Interviewer: What is the target, and where does the binder sit on it?

Designer: The target is Polycomb protein SCMH1 from the carp Cyprinus carpio, possibly a single domain of it. The site combines strand residues with nearby loops, and the binder is a helical minibinder of 85 residues. The structures and every shift in binding are computed, with nothing measured.

Interviewer: The target sequence is: TLSQIPQQGHLHWEKYLKETGAVAAPPHCFRQSTTPPVNEFKAGMKLEAQDPRNTTSTCIATVVGLTGSRLRLRLDGSDNKNDFWRLVDSSEIQPIGNCEKNGGMLQPPLGEKYNKLFPQL

The starting binder is: SIKSLLEYILSELEKAKTKEEKIKTAIALLNELEKRVEKEGLEKTPFGPYYNELMDMKEELIERPELVNPNEIIQQIKWAIAFLN

Folding the sequences together gives this model.
């Protein structure tokens, strides 16, 4: 039978671990990052990004700047007036081919210059 | 402490229910962070790069809020808190 877990007090972990014959999971086993990820992107690389002005659309994007763990992104077909920043681990960016793999279709960026047709790449 | 202020900001941002509320809350509380850091001169310490990034994100929110994902500010605050541990 397990001993009762303490209800009040500060830290009782050493006692609890000894009583249960257990070890704490060491920090290196956890996937949560306590430090910013290393930025391995380079200017000019292509990726897929959610359009921040039309969040149901996934567009082709180019890395146009880097600062720390953030990317400056330009949607292909857009000018620089709507560049945006994303963390390198953002769920709103994906490798090329991800959209097709998941059954989706890449879209042109939001703007009146785009027609119904996907722009020539 | 600066860590306690960051923990408060994180808590308030996680409570916000809409993007608009997160944006409004982030700008207001990052302004408070700015006042505290300037008063204590912390921008020239190893905390400075974390502070500078948060201030850049604040300015991005002010200028073009539709381009910013406010959950990324939450992540940046988490990294700053972890640095201060």
């Amino acid at each position: 039978t397990l001993s009762q877990i303490p209800q009040q007090g500060h830290l009782h972990w050493e006692k609890y671990l000894k009583e249960t014959g257990a070890v704490a999971a060491p920090p290196h086993c956890f996937r949560q990052s306590t430090t910013p990820p290393v930025n391995e992107f380079k200017a000019g690389m292509k990726l897929e990004a959610q359009d921040p002005r039309n969040t149901t659309s996934t567009c082709i994007a180019t890395v146009v700047g880097l600062t720390g763990s953030r990317l400056r992104l330009r949607l292909d077909g857009s000018d620089n007036k709507n560049d945006f920043w994303r963390l390198v681990d953002s769920s709103e960016i994906q490798p090329i081919g991800n959209c097709e793999k998941n059954g989706g279709m890449l879209q042109p960026p939001l703007g009146e210059k785009y027609n119904k047709l996907f722009p020539q790449l | 402490s600066i860590k306690s202020l960051l923990e408060y900001i994180l808590s308030e941002l996680e409570k916000a229910k809409t993007k608009e509320e997160k944006i409004k809350t982030a700008i207001a509380l990052l302004n408070e962070l700015e006042k505290r850091v300037e008063k204590e001169g912390l921008e020239k310490t190893p905390f400075g790069p974390y502070y500078n990034e948060l201030m850049d994100m604040k300015e991005e929110l002010i200028e073009r809020p539709e381009l910013v994902n406010p959950n990324e500010i939450i992540q940046q605050i988490k990294w700053a808190i972890a640095f201060l541990n």

How do they meet?

Designer: On binder helix 3, Glu53, Met57 and Glu60 gather around target Arg70. In the following binder loop, Arg64, Leu67 and Asn69 make hydrogen bonds to the target. On binder helix 4, Glu72, Gln75 and Trp79 touch target Leu87, while Trp79 also lies along the target loop from Thr34 to Pro37.

Interviewer: The first round is L67Y. What happens?

Designer: It scores far below the start. Binder Leu67 nestles among target Pro52, Arg53 and Asn82, and its backbone hydrogen-bonds to target Arg86. With tyrosine there is no reliable placement of the binder, which suggests that a large ring with a polar tip fits this niche poorly.

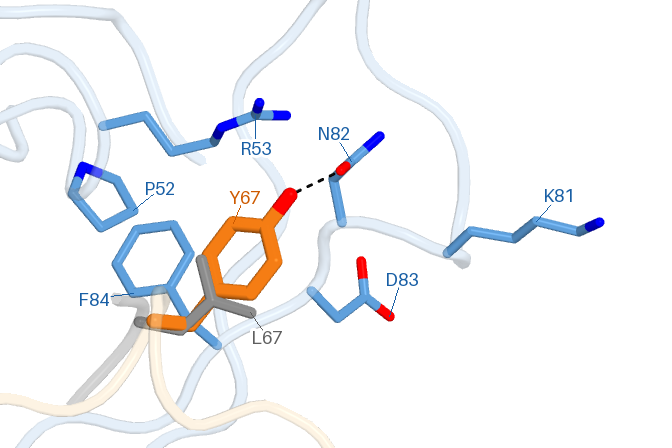
L67Y is shown near target Pro52, Arg53 and Asn82, with the old side chain gray, the new one orange and target residues blue. Only one of the repeated predictions is pictured each time, with dashes for its possible hydrogen bonds; the discussion ignores those that don't recur across predictions.

Interviewer: What about Q75E, on helix 4?

Designer: Predicted affinity decreases sharply. Binder Gln75 rests against target Leu87, and the glutamate variant yields no trustworthy complex. The two side chains are similar in shape, so the likely cost is putting a charge beside a hydrophobic residue, where it is partly cut off from water.

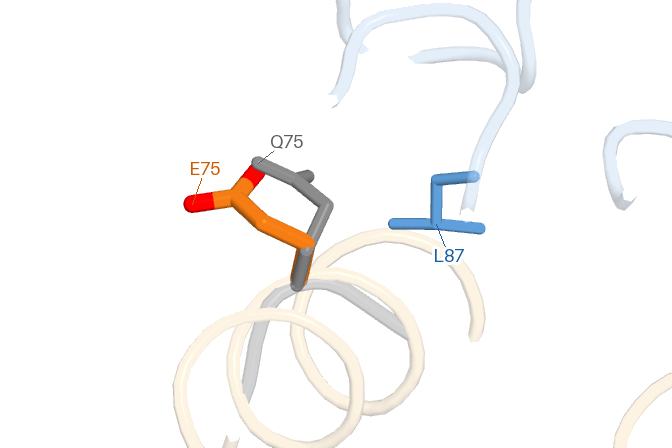
Q75E is shown beside target Leu87, with the variant laid onto the earlier design's pose.

Interviewer: How does A82L fare?

Designer: It comes out behind in the prediction. Leucine touches target Thr34 from helix 4, as alanine does, but binder Trp79 loses its own contact with that threonine. The larger side chain may crowd its neighbour one helical turn away.

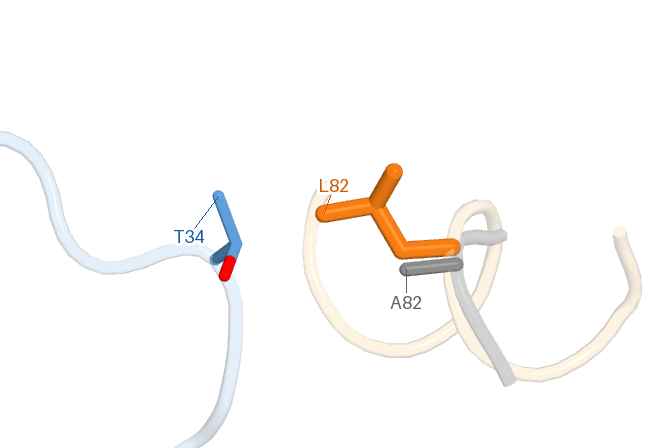
A82L is shown next to target Thr34.

Interviewer: And D56V/Q75E/Q76E together?

Designer: That variant scores far below the running best, which is still the start. Binder Asp56 only grazes target Arg70, and binder Gln76 only grazes target Leu87. After the substitutions, the binder's position is uncertain. Q75E does similar damage alone, so little can be learned about the other two.

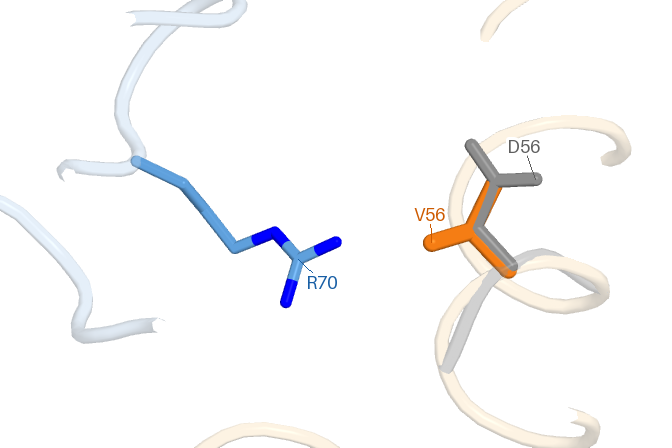
D56V is shown near target Arg70, superimposed on the earlier design's pose.

Interviewer: What does E60I/E66T/E72D do?

Designer: It brings a large decrease in predicted affinity. Binder Glu60 forms a salt bridge with target Arg70 and leans on target Trp85, while binder Glu66 skims target Pro52 and Arg53. Binder Glu72 hydrogen-bonds to the target's Ser90 and Leu87 backbone. The variant has no dependable docking arrangement. Isoleucine cannot keep the salt bridge, a plausible cause, but the effects are not separated.

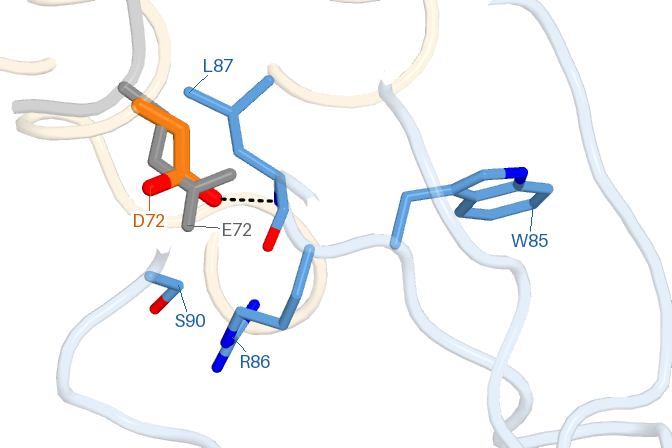
E72D is shown with target Trp85, Arg86, Leu87 and Ser90.

Interviewer: Where does E60Q/L67F/Q75E land?

Designer: Far behind in the prediction. It removes the charge facing target Arg70, puts a ring where leucine meets target Pro52, and repeats the glutamate beside target Leu87. No convincing complex emerges, and Q75E alone could account for that.

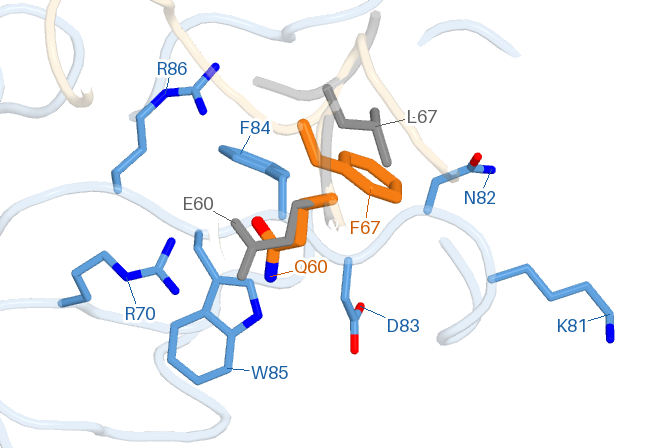
L67F and E60Q are laid onto the earlier design's pose, near target Arg70, Asn82, Trp85 and Arg86.

Interviewer: What comes of E53Q/E60N/R64K?

Designer: Predicted affinity decreases greatly. Binder Glu53 and Glu60 both form salt bridges with target Arg70, which neutral amides cannot do. Binder Arg64 hydrogen-bonds to the target's Asn82 and Lys81 backbone, and lysine is less suited to spanning such partners. Any of these changes may matter, but the new placement is too doubtful to tell.

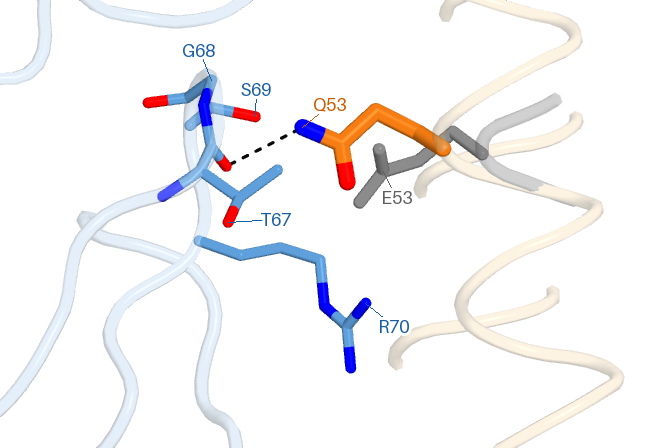
E53Q is shown beside the target stretch from Thr67 to Arg70.

Interviewer: How about N69I, in the binder loop?

Designer: It scores below the running best. Binder Asn69 hydrogen-bonds to target Glu92. Isoleucine instead presses against target Arg86 and Glu92, and binder Leu67 gains contact with target Phe84. The added packing apparently fails to repay the loss of a polar partner for the carboxylate.

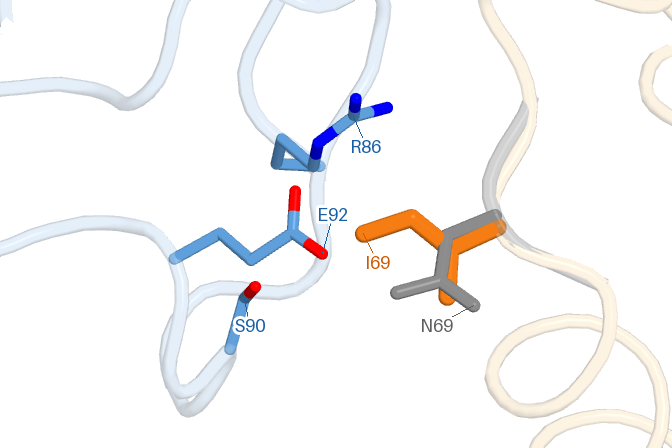
N69I is shown with target Arg86, Ser90 and Glu92.

Interviewer: What is the result for M57W/E60W/N69Q?

Designer: It comes out far behind in the prediction. Binder Trp57 keeps methionine's contact with target Arg70 and adds target Trp85. Binder Trp60 still touches that tryptophan but loses the salt bridge, and binder Gln69 meets target Glu92 without the hydrogen bond. Although binder Asp56 now pairs with target Arg70, the original polar interactions seem to be worth more than their replacements.

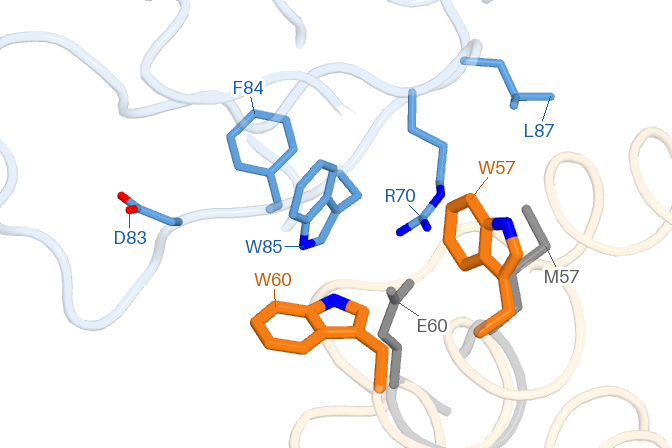
E60W and M57W are shown with target Arg70, Trp85 and Leu87.

Interviewer: And E72W by itself?

Designer: Predicted affinity decreases steeply. Besides making its hydrogen bonds, binder Glu72 lies against target Arg86 and Leu87. With tryptophan, the binder cannot be placed with any certainty. An indole is bulky and cannot accept hydrogen bonds as a carboxylate does, so it probably suits this strand poorly.

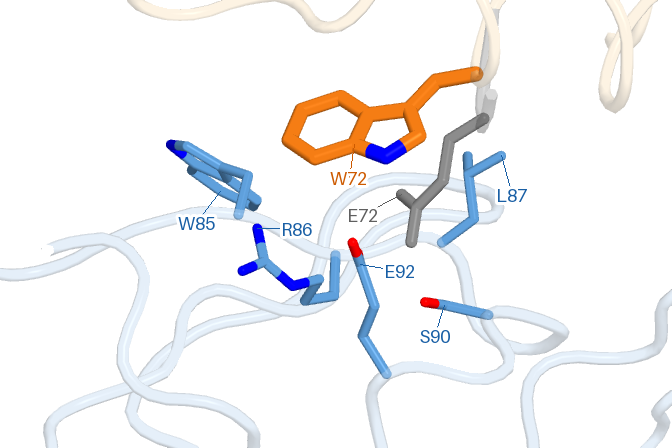
E72W is shown with target Arg86, Leu87, Ser90 and Glu92.

Interviewer: How does E53K/L67I/E72Y compare?

Designer: It scores far below the running best. Lysine brings a positive charge toward target Arg70, isoleucine reshapes the side chain that meets target Pro52, and tyrosine replaces the carboxylate by target Leu87. Each could hurt, but there is no credible complex in which to check.

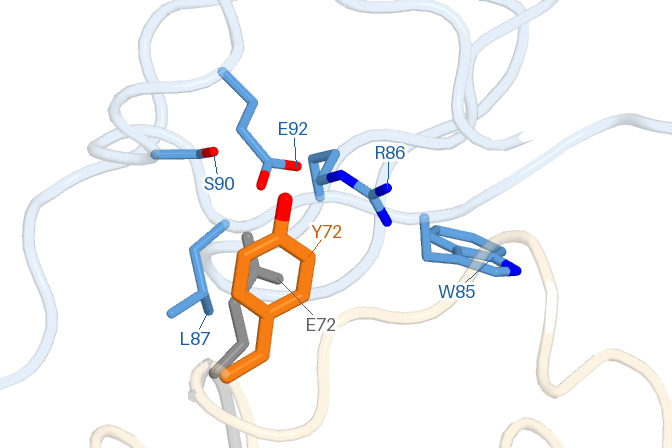
E72Y is overlaid on the earlier design's pose, beside target Arg86, Leu87 and Ser90.

Interviewer: What happens with E53A/E72D/W79Y?

Designer: Predicted affinity increases, and this becomes the running best, with all three substitutions carried forward. Binder Ala53 gives up the salt bridge to target Arg70 and has no lasting contact. Binder Asp72 still touches target Leu87 and hydrogen-bonds to its backbone, but lets go of target Arg86 and Ser90. Binder Tyr79 stays against target Thr34, Thr35 and Pro36, and exchanges contacts with target Pro37 and Leu87 for a hydrogen bond to target Asp89.

That bond is an appealing explanation, since tyrosine offers both a flat ring and a hydroxyl, but no variant isolates it. The round does show that a design can do well without binder Glu53 and with a shorter acid at position 72.

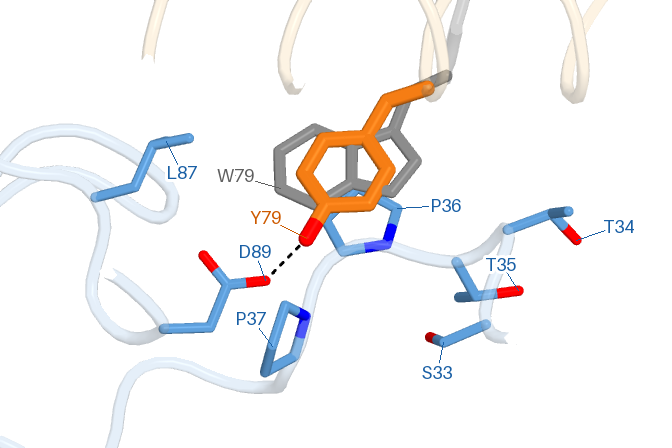
W79Y is shown with the target loop from Ser33 to Pro37 and target Leu87 and Asp89.

Interviewer: On that background, what does N69S do?

Designer: It comes out ahead in the prediction and is kept in the new running best. Binder Ser69 preserves asparagine's hydrogen bond to target Glu92 and now rests against target Arg86. Binder Asn71 also gains a hydrogen bond to target Glu92, and binder Asp72 gains contact with target Arg86. A smaller polar residue may let this stretch settle closer while keeping the bond that isoleucine and glutamine lack.

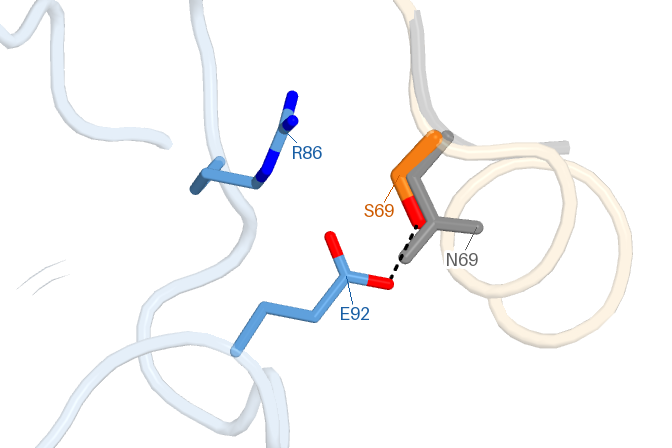
N69S is shown with target Arg86 and Glu92.

Interviewer: What about E60D?

Designer: It scores below the running best, so glutamate stays. Binder Asp60 retains the salt bridge with target Arg70 but loses contact with target Trp85, while binder Met57 picks up target Leu87. Charge alone seems insufficient here, and glutamate's extra methylene probably supplies the reach to the aromatic ring.

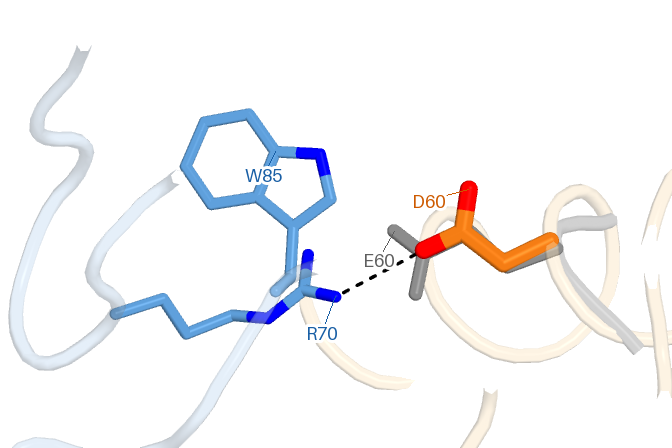
E60D is shown with target Arg70 and Trp85.

Interviewer: How does L67F/S69L/Y79A turn out?

Designer: Far behind in the prediction. In the running best, binder Tyr79 covers target Ser33 through Pro36, touches target Leu87 and hydrogen-bonds to target Asp89. Alanine can do little of that. Leucine removes the hydroxyl facing target Glu92, and phenylalanine enlarges the residue by target Pro52. The binder's placement becomes unreliable, and the blame cannot be divided.

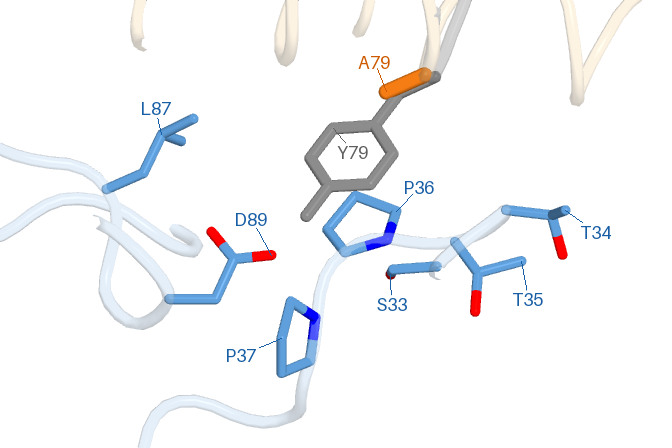
Y79A is laid onto the earlier design's pose, near target Thr34, Thr35, Pro36 and Asp89.

Interviewer: And N71L, on helix 4?

Designer: It scores about level with the running best and is not carried forward. Binder Asn71 hydrogen-bonds to target Glu92, whereas leucine only brushes target Ser91 and Glu92. The contacts do not explain why losing that bond costs so little.

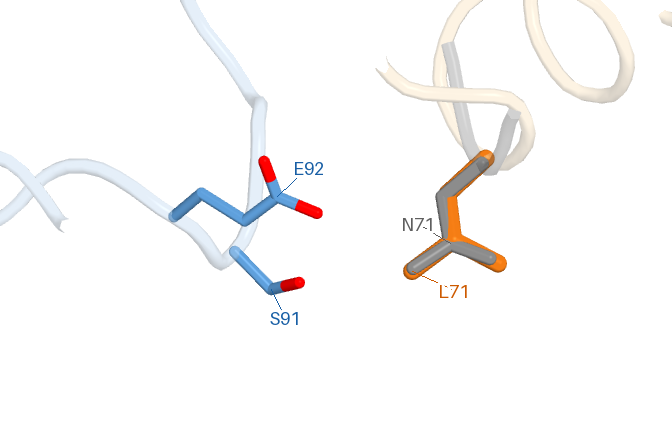
N71L is shown with target Ser91 and Glu92.

Interviewer: Which design is best overall?

Designer: The one carrying E53A/N69S/E72D/W79Y. It scores far above the start, and its interface is predicted with confidence.

Its sequence is: SIKSLLEYILSELEKAKTKEEKIKTAIALLNELEKRVEKEGLEKTPFGPYYNALMDMKEELIERPELVSPNDIIQQIKYAIAFLN

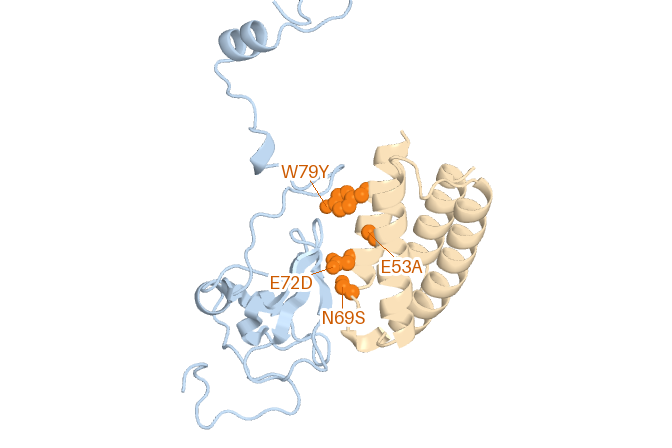
The whole final complex is shown with the target pale blue, the binder pale orange and the side chains that differ from the start as orange spheres.

Interviewer: What does this target want from a binder?

Designer: The predictions favor glutamate at binder position 60, long enough to reach both Arg70 and Trp85 on the target, and leucine at 67, among target Pro52, Arg53 and Asn82. They favor a small hydrogen-bonding residue at binder position 69, facing target Glu92, and neutral glutamine at 75, against target Leu87. The best design also has aspartate at 72 for the target's Leu87 backbone and tyrosine at 79 for the target's Thr34 loop and Asp89, though these two are supported only as part of a combination. Binder Met57 and Arg64 keep their contacts but are never changed alone, while positions 53 and 71 appear more forgiving.

On the binder, the predictions argue against aromatic rings at 67 or 72, a negative charge at 75, a shortened acid at 60 and probably a neutral residue there, a bulky hydrophobic residue at 69, and leucine in place of alanine at 82. Across this site, they favor well-placed polar groups and closely fitting side chains over added bulk.